Designing a minibinder for photosystem reaction center subunit H

The target is photosystem reaction center subunit H from an unclassified Bradyrhizobium, possibly just one domain of it.

Target sequence: MPSVKRHASKILNEYGEAQSELIGKAVVLTDGKAGTVENVWLDELHGLRVSIKGHDGRLPVSTIKLVGN

Starting binder: SEEIEETLEEVKEKLDEMGVSPVQKPIVIYTVAVALAKAVNKELALEAAKKALEIIKEMAKIDPDNKEQYEEAAEALEEAIEELEEEIEEEES

Backbone model:
Amino acid sequence: MPSVKRHASKILNEYGEAQSELIGKAVVLTDGKAGTVENVWLDELHGLRVSIKGHDGRLPVSTIKLVGN
Amino acid sequence: SEEIEETLEEVKEKLDEMGVSPVQKPIVIYTVAVALAKAVNKELALEAAKKALEIIKEMAKIDPDNKEQYEEAAEALEEAIEELEEEIEEEES
């Protein structure tokens, strides 16, 4: 069925774009602090999230902003 | 099921092309597998999520240098399993 492949491709495209755009980049968090994106994670409940270098936990991609955009 | 399996093989190939880390590859593969099963029905999704959880927990034992990353993925799967079980119970009652 084309919908299964299309669904998987959409997920992978979103994941791949986030990895390419964010890993290694400086970002500003919602509390105003700066951090460096260490990794991008995909999980079933939360969708795309990032981990920040030196910090535990993962943040929604929607809560970070690239510095020097 | 055969369509999902073929699609997951293509996902594996794509992840290799993207150069994703060895720890992220199985996590992404199983997250996609659960998402695809969910499009079919919730009981299939629950089965897929439980299998993925077993595999991810085993990966944490085999690759302890990345244990924290596997355990975070397992935590997300456990939450997904709980939600699926609650939804299935609501439909059966």

All structures and binding outcomes here are predictions from modeled interfaces, not measurements.

What does Q24L, in the binder's second helix, do to the starting design, our first baseline? Prediction: binding is reduced. Q24 packs against target W41 and hydrogen-bonds to Y15, N39 and the backbone of V40. Leucine's side chain cannot make those bonds, which may be why the model finds no reliable pose.

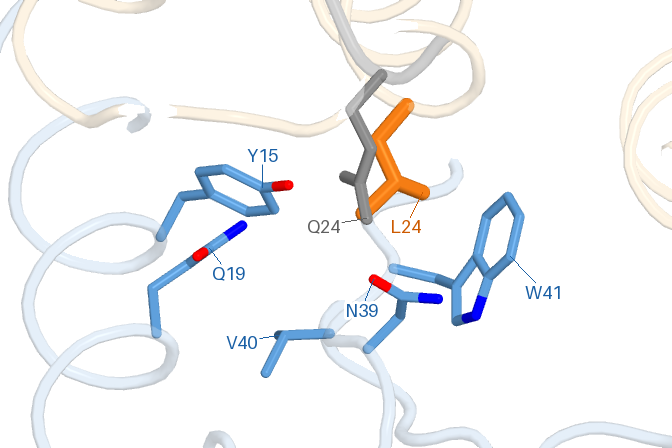
Q24L near target Y15, N39, V40 and W41, with the old side chain gray, the new one orange and target residues blue. Dashes in these pictures mark polar contacts in a single prediction; only those that persist from model to model count as bonds in the text.

How does V11L fare in the binder's first helix? Prediction: the substitution is computed to be unfavorable. V11 rests against target L12, and with leucine the binder's placement becomes uncertain. The spot may lack room for a longer side chain.

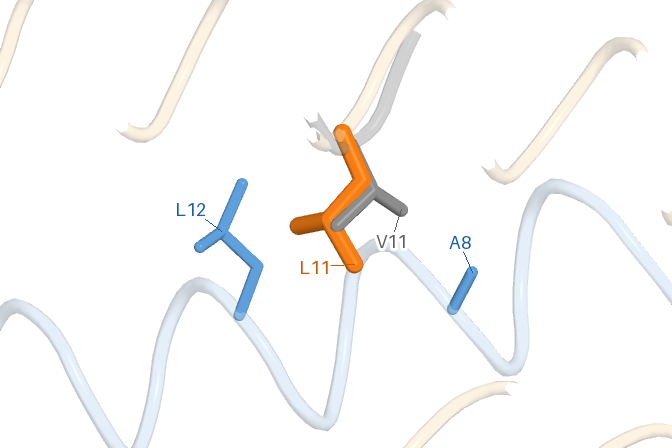
V11L beside target A8 and L12.

What about K14R in the first helix with A76S in the fourth? Prediction: binding is improved. Arginine keeps lysine's packing on target L12 and adds a hydrogen bond to N13, while serine turns alanine's simple contact with target D43 into a hydrogen bond. Either could contribute, and both enter the baseline.

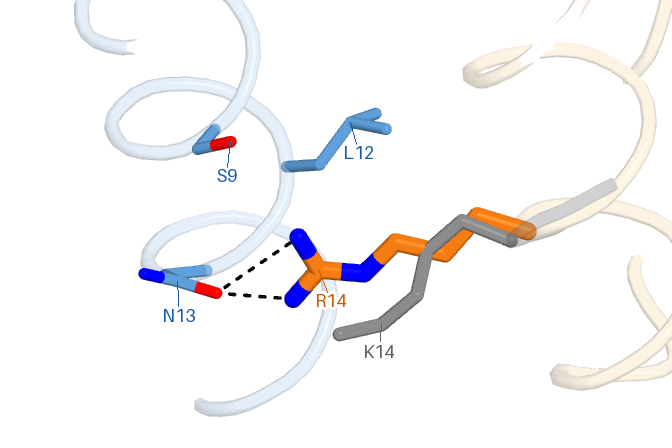
K14R with target S9, L12 and N13.

Does V32T, in the second helix, matter? Prediction: binding is essentially unchanged, so valine stays. Both of these similarly shaped side chains only graze target A8, I11, L12 and L42.

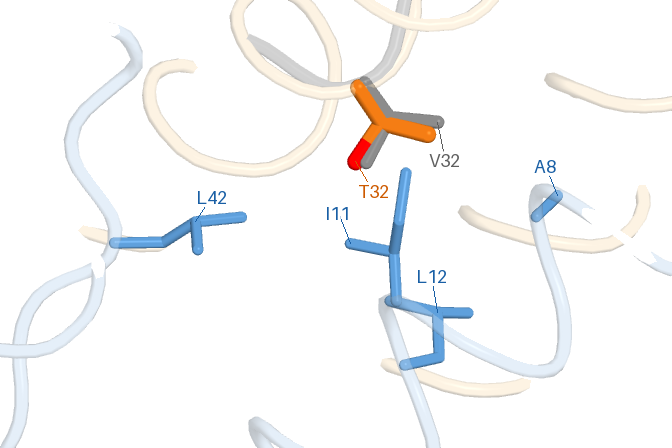
V32T among target A8, I11, L12 and L42.

What happens with T31A and A35I, a turn apart on that helix? Prediction: the design is superior by the score and becomes the baseline. Position 31 withdraws from target D43 and E44 but keeps L42. Isoleucine packs on target I11 and E44, which alanine hardly reaches. Binder L77 gains a backbone hydrogen bond to E44, while K38 loses its salt bridge there. Redistributing bulk plausibly lets the surfaces fit more closely.

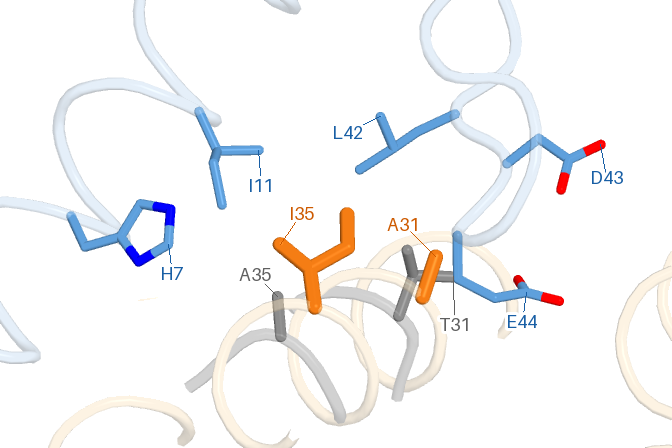
T31A and A35I with target H7, I11, L42, D43 and E44.

How do K38A in the second helix and Q69R in the fourth compare? Prediction: together they are computed to be unfavorable. Alanine gives up K38's hydrogen bond to the target's E44 backbone, and arginine only brushes W41, where glutamine packs. Binder L15 and V20 also lose target Y15. Either substitution could be responsible, and neither is kept.

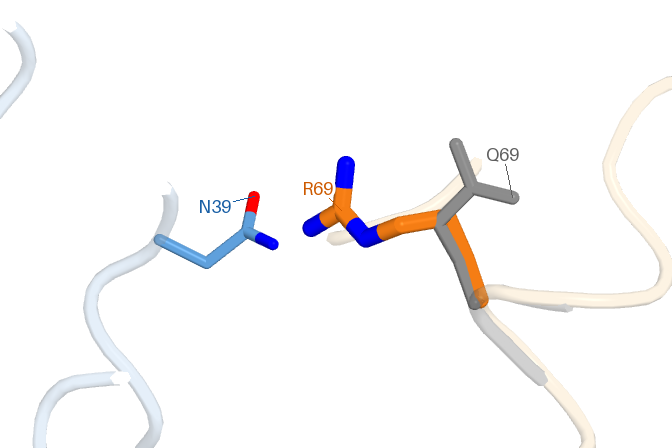
Q69R near target N39, with the old binder laid onto the new pose.

What if binder positions 14 and 76 both become glutamine, through R14Q and S76Q? Prediction: binding is reduced, and the baseline stands. Q14 holds target L12 but lacks arginine's hydrogen bonds to S9 and N13. Q76 bonds to target E44 and the L42 backbone, where serine bonds to D43 and E44. Binder Q24 also loses its bond to target Y15, so the longer Q76 may be disturbing the fit.

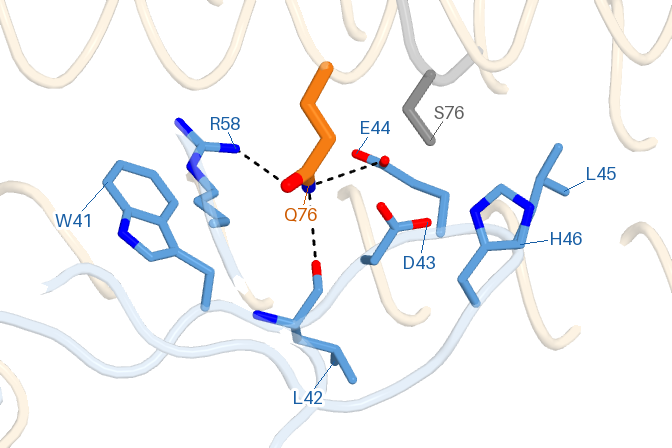
S76Q with target W41 through H46 and R58.

Does the charge reversal E9K in the first helix change anything? Prediction: binding is about the same, and it is not adopted. Neither side chain makes lasting contact with the target.

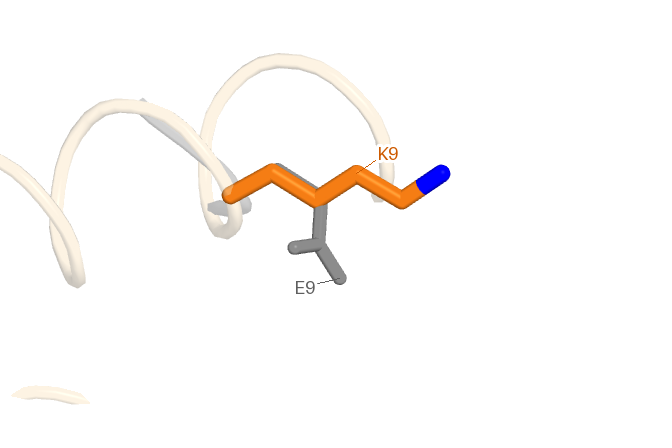
E9K, with no target residue close enough to draw.

What comes of two aromatics, E10F in the first helix and E79W in the fourth? Prediction: the design is roughly level by the score and is set aside. Phenylalanine still lies against target K5 but forfeits the salt bridge. Tryptophan packs on target L45, which glutamate only skims, and binder E72 gains a salt bridge to R49. Gains and losses may cancel.

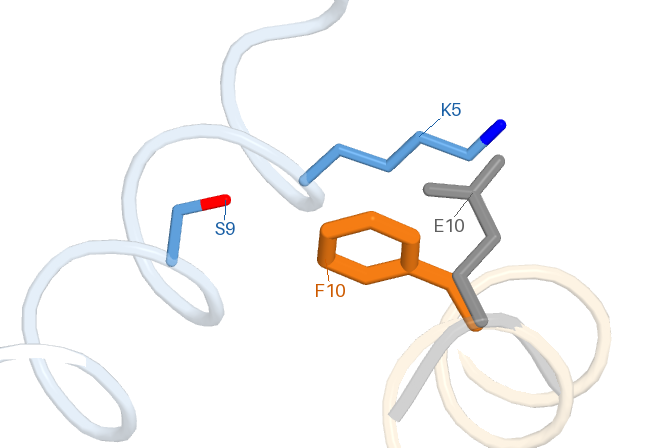
E10F near target K5 and S9.

How does V28T perform in the second helix? Prediction: the substitution is computed to be favorable and joins the baseline. Threonine packs on target Y15 and L42 just as valine does. Nearby, binder V23 picks up target W41 and V20 lets go of Y15. These contacts do not clearly explain the gain.

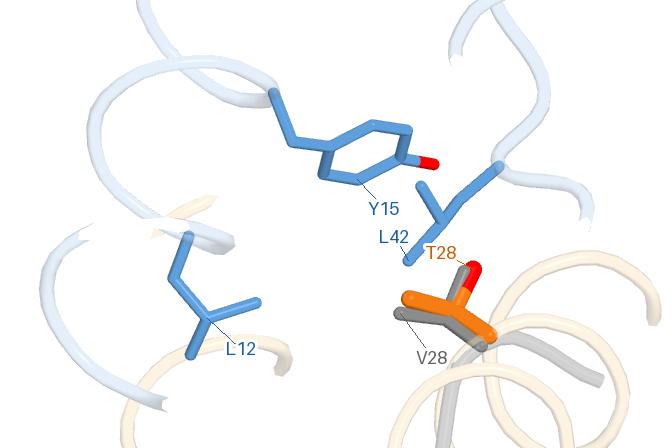
V28T with target L12, Y15 and L42.

What does A31E do one turn along? Prediction: binding is reduced, so alanine remains. Glutamate keeps the packing on target L42 and D43 and bonds to the E44 backbone, but puts negative charge beside D43. Repulsion probably contributes, and binder K38 and S76 lose hydrogen bonds to E44, although K38 regains its salt bridge.

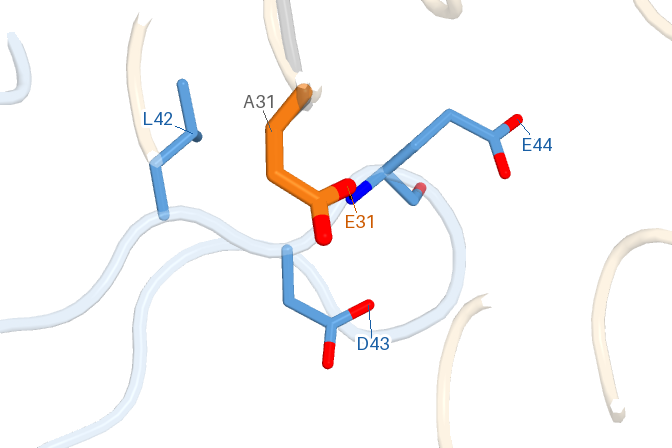
A31E with target L42, D43 and E44.

How does Q24L fare alongside L36A, also in the second helix? Prediction: the pair is inferior by the score and is dropped. Alanine still touches target V4, H7 and A8. L24 packs on target N39 and W41 without any of glutamine's hydrogen bonds. Given the earlier result for Q24L alone, that loss is the likelier cause.

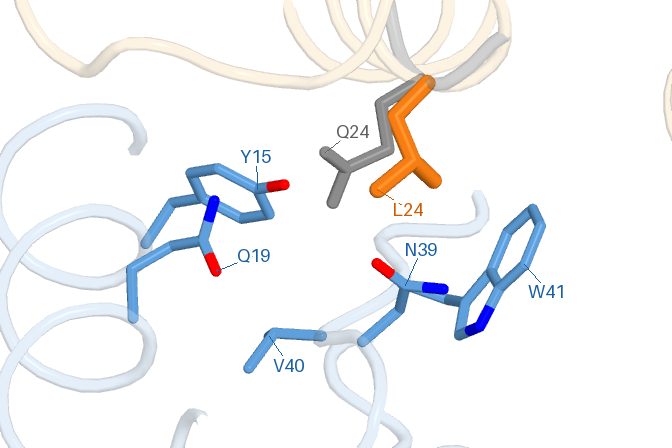
Q24L with target Y15, Q19, N39, V40 and W41.

What about R14I with L36M, in the first and second helices? Prediction: binding is reduced, leaving the baseline as it is. Isoleucine retains target L12 but cannot hydrogen-bond to N13, and methionine keeps V4 and A8 but misses H7. Binder T7 and E10 also lose packing on target V4 and K5, suggesting a looser hold on the target's helix.

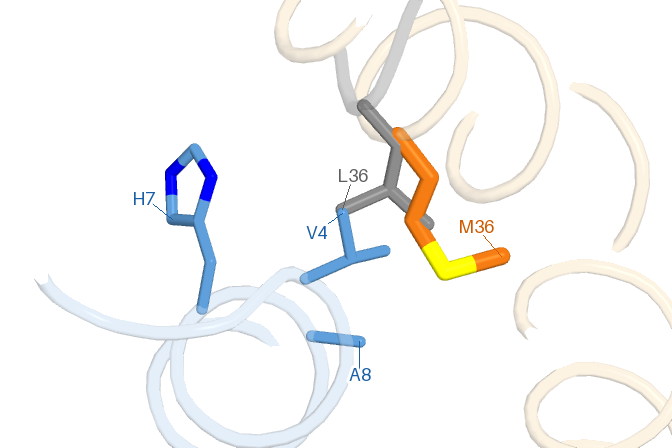
L36M with target V4, H7 and A8.

What happens on restoring two starting residues with R14K and I35A? Prediction: this is computed to be strongly unfavorable, and both are discarded. Lysine loses the bond to target N13, and alanine gives up isoleucine's packing on I11, L42 and E44. Binder K38, S76 and L77 all lose hydrogen bonds to E44, despite a returning K38 salt bridge. Isoleucine may help seat that target loop, though its effect is not isolated.

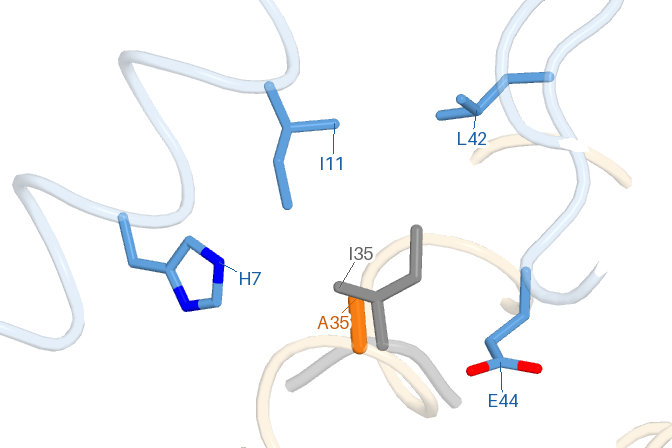
I35A with target H7, I11, L42 and E44.

How do E17R in the first helix and Q69D in the fourth fare? Prediction: binding is improved, and both pass into the baseline. Position 17 has no persistent target contact either way. Aspartate preserves the packing on target W41 and adds a salt bridge to R58, while binder S76 loses its bond to E44. The charge pairing is a plausible cause, consistent with the poorer design containing R69, but E17R may contribute.

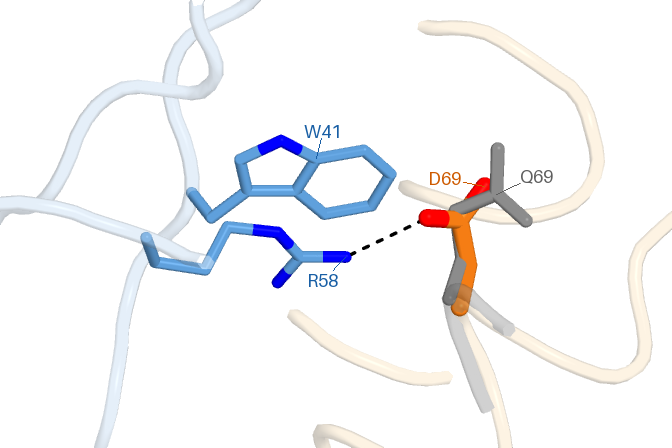
Q69D with target W41 and R58.

What do V23W and T28M bring to the second helix? Prediction: the design is far inferior by the score, and neither is retained. Tryptophan loses valine's contact with target W41. Methionine reaches W41 as well as Y15 and L42, but binder Q24 loses its hydrogen bond to target N39. Extra bulk on either side of Q24 may displace it.

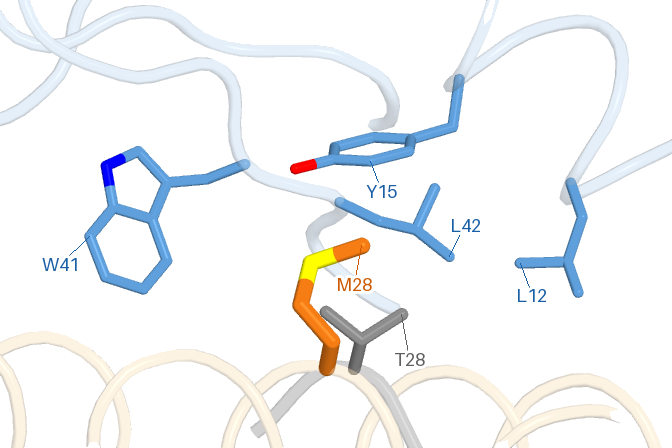
T28M with target L12, Y15, W41 and L42.

The best design overall carries K14R, E17R, V28T, T31A, A35I, Q69D and A76S. Its predicted binding is much improved over the start, and its interface is modeled with confidence.

Final binder: SEEIEETLEEVKERLDRMGVSPVQKPITIYAVAVILAKAVNKELALEAAKKALEIIKEMAKIDPDNKEDYEEAAESLEEAIEELEEEIEEEES

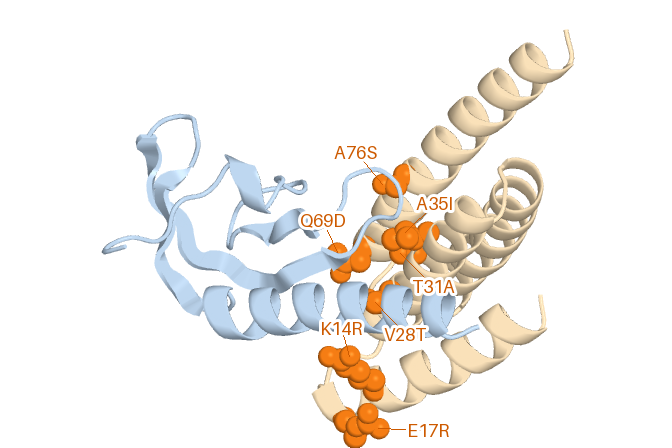
The final complex, with the target pale blue, the binder pale orange and side chains that differ from the start as orange spheres.

So what does this target want? Along its helix, the predictions favor valine at binder position 11 against L12, arginine at 14 reaching N13, and leucine at 36 against V4, H7 and A8. Along its strand, they favor glutamine at 24, hydrogen-bonded to Y15, N39 and V40, flanked by compact residues: valine at 23 and threonine at 28.

Around target L42 and the acidic D43 and E44, they favor alanine at binder position 31, a larger hydrophobic isoleucine at 35, and lysine at 38 and serine at 76 as hydrogen-bond donors. Aspartate at 69 complements target R58. Many of these preferences come from paired substitutions, so individual credit is uncertain.

The predictions argue against leucine at binder positions 11 or 24, negative charge at 31, added bulk around Q24, and giving up R14 and I35 together.